The target is an Apea-like HEPN domain-containing protein from bacteria, possibly just one domain of it. Its binding site is mostly helical, with basic side chains beside hydrophobic patches and a few loops. Every structure and binding effect described here is computed, not measured.

The target sequence is: MSEQSGFEHLKSRQRAERNDYSSDFGLRIHRAISWLRPAEAALEGGDLDNAFVCYWIAFNAAYAGDLETDETPSSRDEFRRYFASLLKADSKQRIYDAIWKKFSGPVRMLLDNRFTFAPFWTAQRGGDPEAWKPAFQRAGDVVRTALSKQDTQRVLEIVFDRLYVLRNQVMHGGATWNGQVNRDQLRDAVAIQATMVPLFIQLMMDEPADDWGIPFYPVMSD

The starting design, an 84-residue minibinder, is: MEDEFSFFYFSFRYQIIYQDMLNMLDDLEEDIEEDDEFDSEEGKELLEKARELKERLEEGLENGEDANQFIQEFREILKIFYNM

Structure prediction before any mutation:
């Protein structure tokens, strides 16, 4: 069993602490944790597509913002503030260790992949399939700068932008050829999710009174 | 093309909403059954409500019904759970 935050660890903690949570925060955490169980089961069974979807839903529940828009997550101030709050709560620098030590290779591969770059797909739809290349070169400069400075928040933002593009491919049958996302790319994405999403939930539980933003629930919006 | 894409995206979105409620109800049933805090008449009523809603959600998903019709009842179950 992993020493990091998994479903069993977070569920046990949630049961012990939930009477200290506000109603809205408690629902948010409960929903996010509930999706870790099927995510872990899918991952153990080798079902990368379902694991990715389950971990993405868990992340969406924890973030509780509207991720169904046409905009990438990082174009929104709420998204940037959420990651800033996570990094502030992360006194042991566990996000840093994940990005720069555990997943440095997979992160770099994800960021250098045109299929996780939203303008690539826009260009394929717009009749000029090469229109994405100047933007990709500029995005590559941003990525290289963030990597060279070890700008953890910026790298995290870019990683989740690329995961958002990948989620669209997985959920819509893929805009990738023949409707399937590359298996190595998906494996790396799921490995990142499996570490980061439980960690985000744990960090929120460490600071339940912090301002995590106003939740948006398609099922629970009020 | 856009009409077909919109229909596919709309149908998939309802499936996600159904699966989110079903998954949450499964988890909530386990919490109620395993936690002495819910060993009461109120806890038994909550468990029954969760099971009844889950059955209707499964039928609604299978029949392609509008998931939004269940949202208010789902929210009420969660409110009761977090106020116990």
């Amino acid at each position: 069993m992993s020493e990091q935050s998994g479903f069993e660890h977070l569920k046990s903690r949630q049961r012990a602490e939930r009477n200290d949570y506000s109603s809205d925060f408690g629902l948010r955490i409960h929903r996010a944790i509930s999706w870790l169980r099927p995510a872990e089961a899918a991952l153990e069974g080798g079902d990368l597509d379902n694991a990715f979807v389950c971990y993405w839903i868990a992340f969406n529940a924890a973030y509780a913002g509207d991720l169904e828009t046409d905009e990438t997550p990082s174009s929104r101030d709420e998204f940037r503030r959420y990651f800033a709050s996570l990094l502030k709560a992360d006194s042991k620098q566990r996000i840093y260790d994940a990005i720069w030590k555990k997943f440095s290779g997979p992160v770099r591969m994800l960021l250098d992949n045109r299929f996780t770059f939203a303008p690539f797909w826009t260009a394929q739809r717009g009749g000029d399939p090469e229109a994405w290349k100047p933007a990709f070169q500029r995005a590559g400069d941003v990525v290289r700068t963030a990597l060279s400075k070890q700008d953890t928040q910026r790298v995290l933002e870019i990683v989740f932008d690329r995961l958002y593009v990948l989620r669209n491919q997985v959920m819509h049958g893929g805009a990738t050829w023949n409707g399937q996302v590359n298996r190595d790319q998906l494996r790396d994405a799921v490995a990142i999710q499996a570490t980061m999403v439980p960690l985000f939930i744990q960090l929120m539980m460490d600071e339940p009174a912090d301002d995590w933003g106003i939740p948006f629930y398609p099922v629970m919006s009020d | 093309m856009e009409d077909e894409f919109s229909f596919f995206y709309f149908s998939f979105r309802y499936q996600i909403i159904y699966q989110d409620m079903l998954n949450m109800l499964d988890d909530l049933e386990e919490d109620i059954e395993e936690d002495d805090e819910f060993d009461s008449e109120e806890g038994k009523e909550l468990l029954e409500k969760a099971r009844e809603l889950k059955e209707r959600l499964e039928e609604g998903l299978e029949n392609g019904e509008d998931a939004n019709q269940f949202i208010q009842e789902f929210r009420e179950i969660l409110k009761i759970f977090y106020n116990m």

The binder meets the target through its first and third helices and a loop. Each round makes substitutions in the reference, the best binder so far, which is initially the starting design.

Round 1 changes F to M at position 12, D to M at 20, D to L at 31 and F to Q at 38. Once these are introduced, the predicted interaction weakens. In the reference, D20 pairs with the target's R31 and hydrogen-bonds to its W35, while D31 pairs with its K11 and R15. Uncharged replacements cannot form these salt bridges, a plausible cost, though the variant has no reliable pose to inspect.

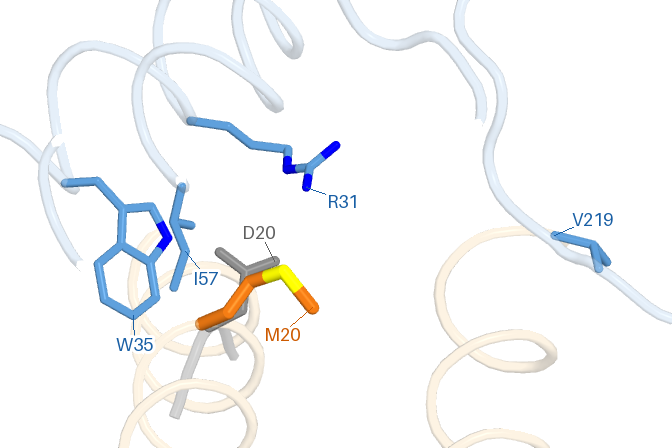
D to M at position 20 near the target's R31 and W35, with the old side chain gray, the new one orange and target residues blue. These views use one predicted model apiece and draw its polar contacts as dashes; the text goes by what most predictions agree on, which may be fewer bonds.

Round 2, with F to W at position 5, F to T at 8, D to W at 20 and D to T at 27, is predicted to reduce affinity. Both phenylalanines rested against the target's H172, D27 paired with its K11, and D20 again loses its charge. With no dependable model of the complex, these effects cannot be separated.

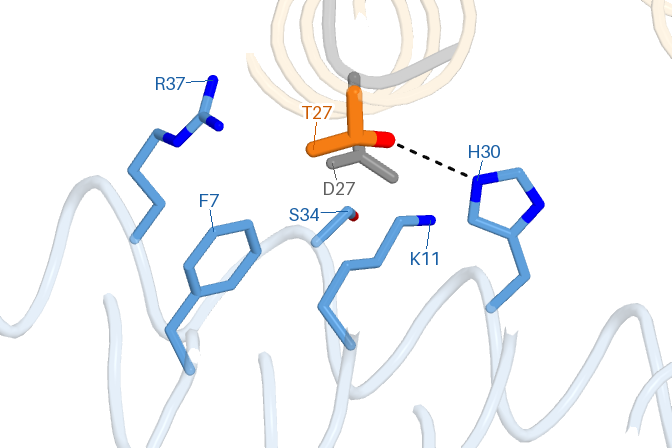
D to T at position 27, near the target's K11 and H30.

Round 3 evaluates D to V at position 31, F to Y at 38 and I to T at 71, and the result is a looser predicted binder. Its placement is uncertain, but valine cannot replace D31's salt bridges, and threonine brings a polar group where I71 met the target's hydrophobic V219.

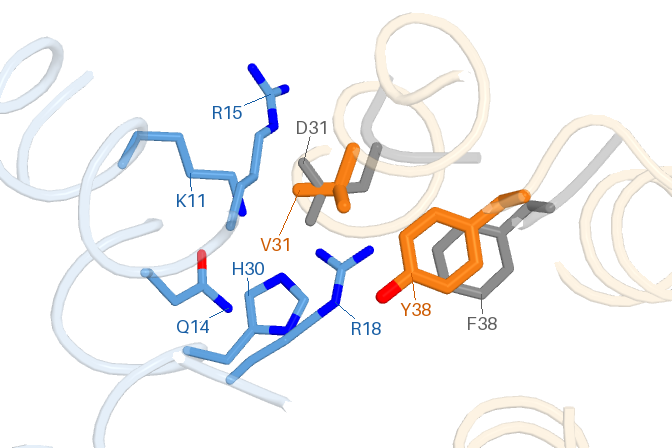
D to V at position 31 and F to Y at 38, overlaid on the earlier pose near the target's K11, R15 and R18.

In round 4, Y to G at position 9 and R to D at 75 are about neutral for predicted affinity. Y9 only grazed the target, whereas R75 lay against the target's M220 and paired with its D222. Neither replacement keeps a steady contact, so those interactions appear dispensable. The reference stays.

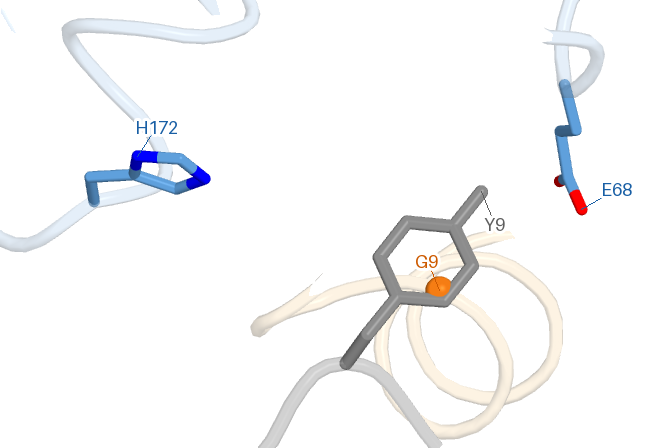
Y to G at position 9, near the target's E68 and H172.

Round 5 brings F to W at position 12, D to V at 20, D to N at 27 and L to I at 78, and the modelled interaction weakens. No clear pose emerges. Both aspartates lose their charge, while the side chains that met the target's M171 and L27 change shape.

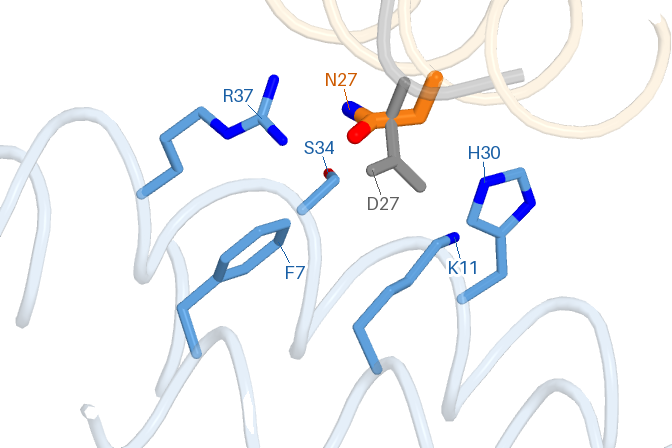
D to N at position 27, near the target's K11 and H30.

Round 6, with D to T at position 20, E to D at 30, D to E at 35 and I to L at 71, is expected to lower affinity. The acid swaps keep their charge but alter their reach toward the target's R37 and R18. The pose is unresolved, and threonine's inability to form a salt bridge with the target's R31 is again a suspect.

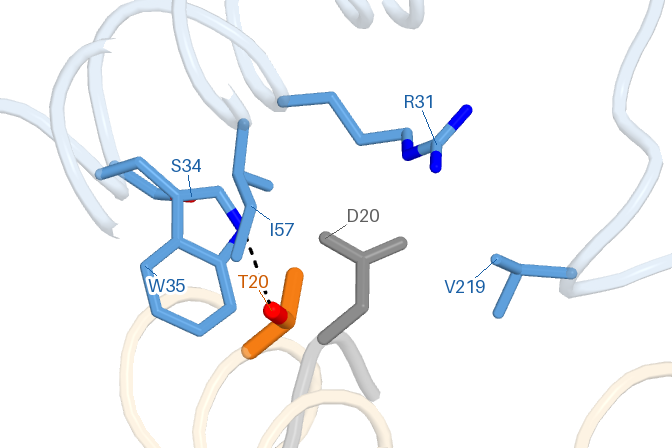
D to T at position 20, near the target's R31 and W35.

Round 7 tests M to R at position 24 and F to W at 74, giving a binder predicted to hold less tightly. M24 nestled against the target's H30 and R31, where arginine could be repelled. Tryptophan also adds bulk where F74 met the target's M220. Without a trustworthy pose, either explanation remains open.

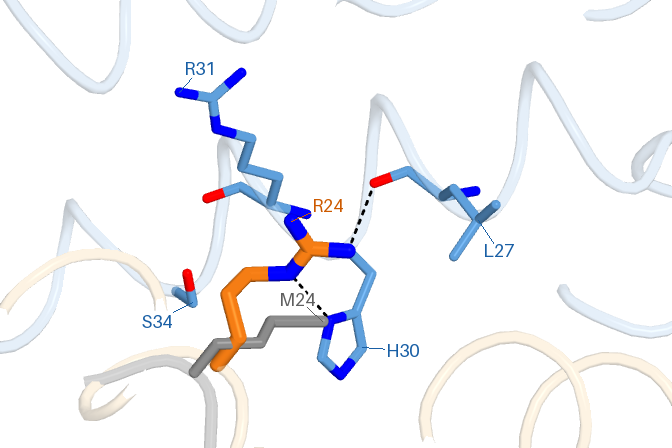
M to R at position 24, near the target's H30 and R31.

In round 8, Q to W at position 19, N to G at 23, E to R at 30 and F to I at 38 reduce predicted affinity. Q19 lay against the target's W35, and E30 formed a salt bridge with its R37. Reversing that charge could turn attraction into repulsion, although the variant cannot be placed reliably.

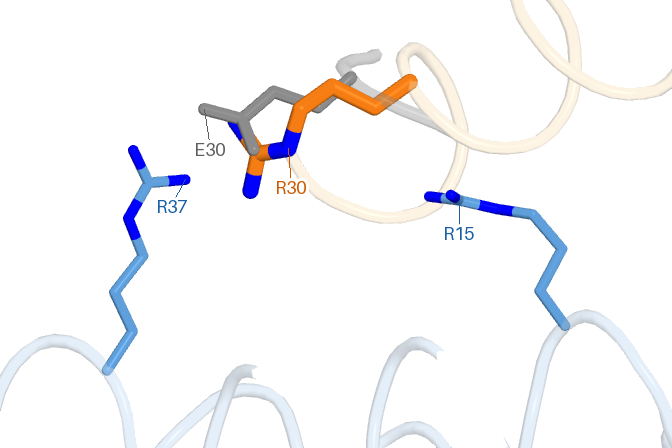
E to R at position 30, near the target's R15 and R37.

Once round 9 introduces I to L at position 71 and Y to K at 82, the computed interaction weakens. Y82 lay against the target's R18, G26 and H30 and hydrogen-bonded to its Q14, G26 and H30. The new pose is uncertain, but lysine lacks a broad ring and brings positive charge to a basic neighborhood.

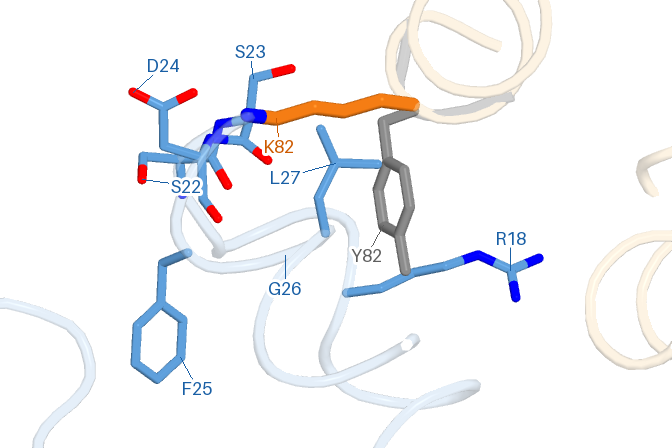
Y to K at position 82, overlaid on the earlier pose near the target's R18, G26 and L27.

Round 10, with F to W at position 8 and L to R at 28, is predicted to bind less well. F8 touched the target's H172, and L28 only brushed its H30. Extra bulk or positive charge may be unwelcome, but no firm pose shows which.

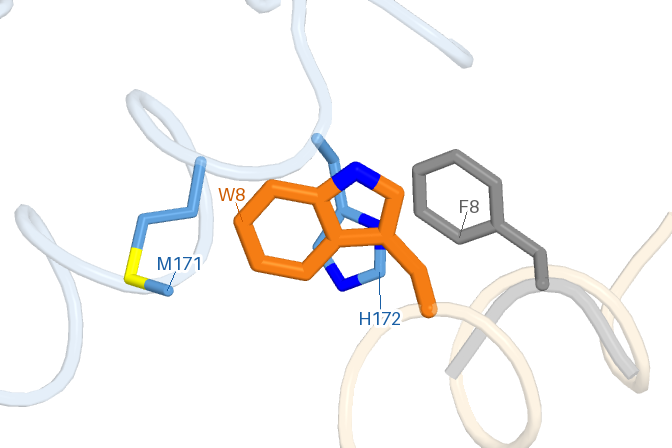
F to W at position 8, near the target's M171 and H172.

Round 11 evaluates L to A at position 28, E to R at 37, R to E at 75 and Y to W at 82, and yields a tighter predicted binder. W82 gives up tyrosine's hydrogen bonds but spreads across the target's Q14, R18, G26, L27 and H30. The binder's R37 trades a salt bridge with the target's R18 for like-charge contact and a hydrogen bond to its N19. E75 still touches the target's M220, and A28 remains marginal. The larger ring may help, though no substitution is isolated. All four enter the new reference.

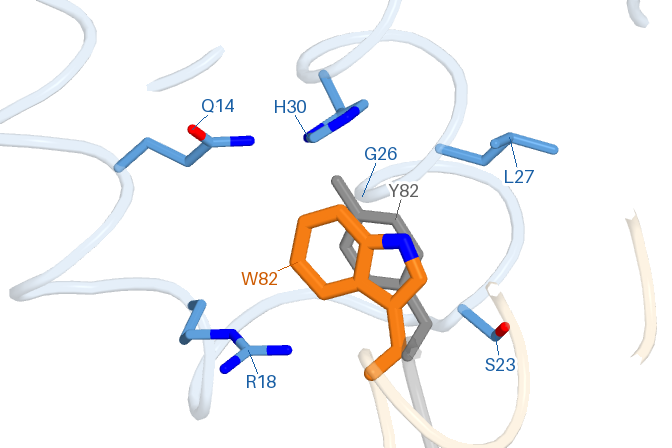
Y to W at position 82, among the target's Q14, R18, G26, L27 and H30.

In round 12, N to H at position 23 and D to T at 31 lower predicted affinity. N23 only skimmed the target, while D31 paired with its K11 and R15. The pose is undetermined, but the decline echoes the earlier variants lacking this acid.

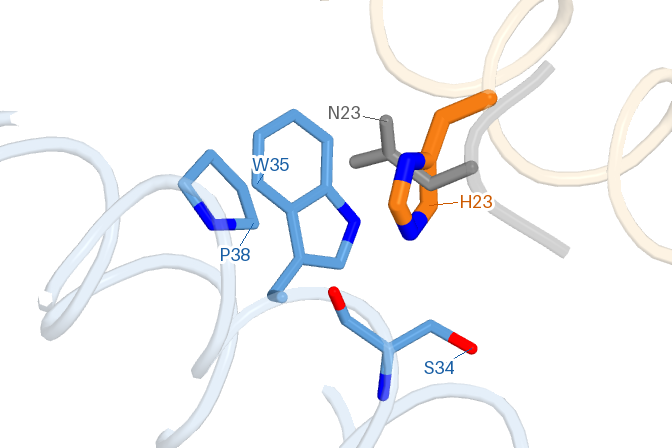
N to H at position 23, near the target's S34, W35 and P38.

With Y to S at position 9 and I to M at 71 in round 13, the predicted interaction persists about unaltered. Position 9 loses contact with the target's H172, as does the binder's F5, while M71 keeps the contact with the target's V219. A flexible hydrophobic chain seems acceptable there. The reference stays.

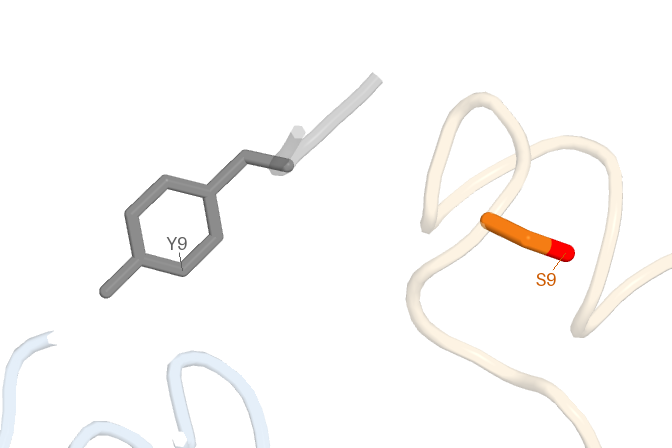
Y to S at position 9, with the old binder overlaid on the new pose and no target residue close enough to draw.

Round 14, with E to T at position 4, R to L at 13 and D to M at 27, is predicted to enhance affinity greatly. Neither T4 nor L13 steadily touches the target. M27 surrenders aspartate's salt bridge but lies against the target's F7, K11, H30, I33 and S34, and the binder's E30 now pairs with that lysine. Filling this partly hydrophobic patch, which the shorter threonine and asparagine are less suited to do, is the likeliest explanation. All three substitutions join the reference.

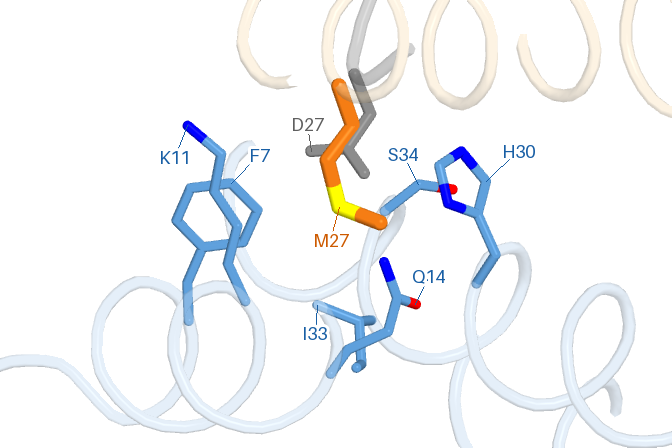
D to M at position 27, among the target's F7, K11, H30, I33 and S34.

Round 15 tests Y to K at position 9, D to N at 26 and L to N at 78, and the binder is predicted to be about as tight as the reference. K9 adds a hydrogen bond to the backbone of the target's E68, N26 stays peripheral, and N78 still meets the target's L27. The binder's F8 loses contacts, perhaps offsetting any gain. Nothing is carried forward.

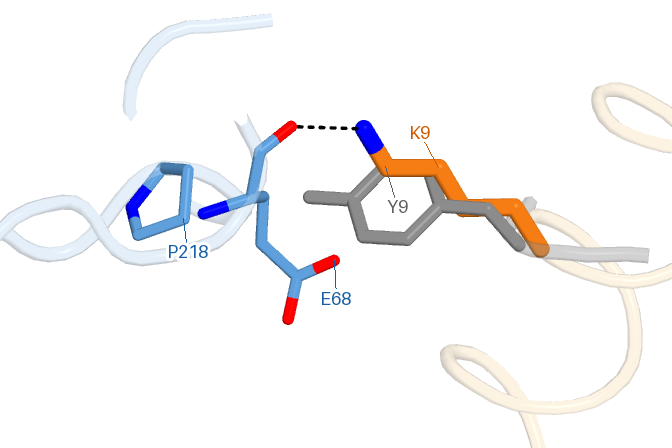
Y to K at position 9, near the target's E68 and P218.

In round 16, Y to R at position 9, N to G at 23, F to Y at 38 and L to F at 78 leave predicted affinity about the same. Y38 hydrogen-bonds to the target's R18 and F78 reaches its H30, while R9 and G23 lose contact or nearly so. These shifts may cancel, and the reference stays.

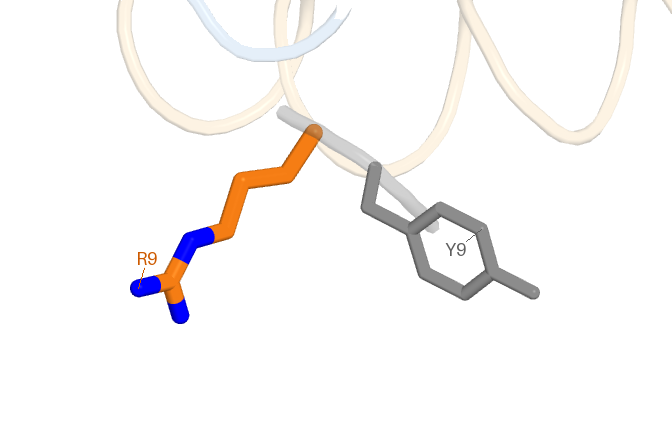
Y to R at position 9, with the old binder overlaid on the new pose and no target residue near enough to show.

Once round 17 introduces Y to R at position 9 and A to L at 28, the modelled interaction weakens. R9 hydrogen-bonds to the backbone of the target's E68 and pairs with its D70, while L28 only brushes its H30. These contacts do not explain the decline. Since R9 was tolerated in round 16, suspicion falls tentatively on leucine.

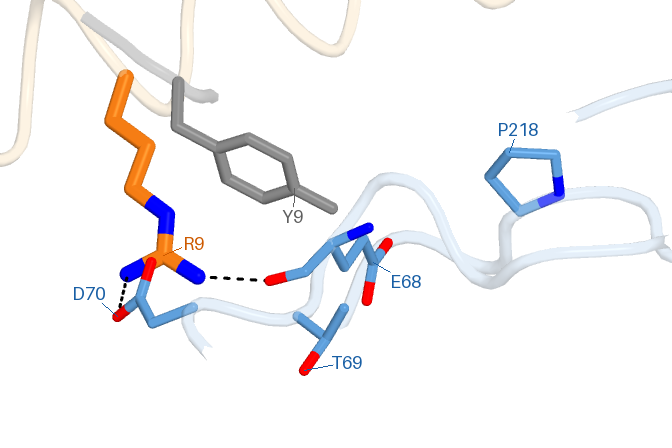
Y to R at position 9, near the target's E68 and D70.

Round 18, with F to D at position 38 and L to M at 78, is predicted to enhance affinity. D38 has no steady target contact, and M78 meets the target's L27 as leucine did. The binder's D31 regains its salt bridge with the target's K11 and hydrogen-bonds to its Q14, while F8 loses contacts. The benefit may be indirect, or reflect added negative charge near a basic surface. Both substitutions are kept.

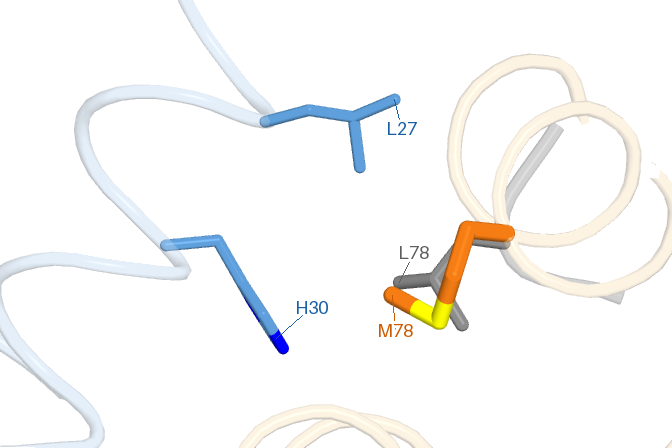
L to M at position 78, near the target's L27 and H30.

This last reference, combining rounds 11, 14 and 18, is the best design overall, with a confidently modelled interface and far stronger predicted binding than the start.

Its sequence is: MEDTFSFFYFSFLYQIIYQDMLNMLDMAEEDIEEDDRDDSEEGKELLEKARELKERLEEGLENGEDANQFIQEFEEIMKIFWNM

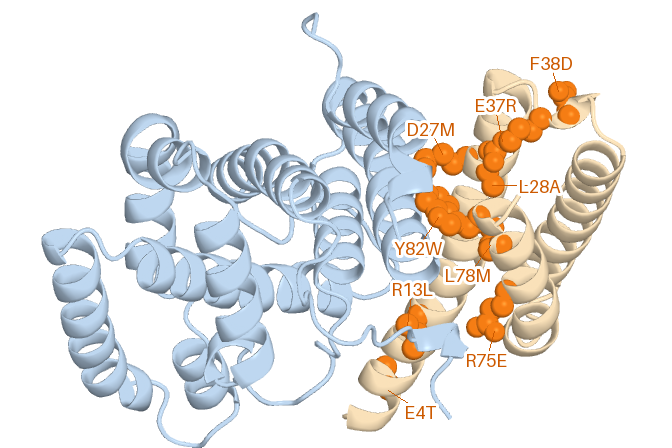
The final complex, with the target pale blue, the binder pale orange and side chains that differ from the start as orange spheres.

Against this target, the predictions favor hydrophobic packing flanked by acids. On the binder, that means methionine at 24 and 27 around the target's H30, a large aromatic ring at 82, and hydrophobic side chains at 12, 16, 17 and 71. The acid at binder position 20 faces the target's R31, and those at 30, 31, 34 and 35 face its K11, R15 and R37. Positions 9, 75 and 78 appear tolerant, and small alanine may suit 28. The predictions argue against removing the acid at 20 or 31, or placing positive charge at 24, 28, 30 or 82, though each of these lessons comes from substitutions made in combination.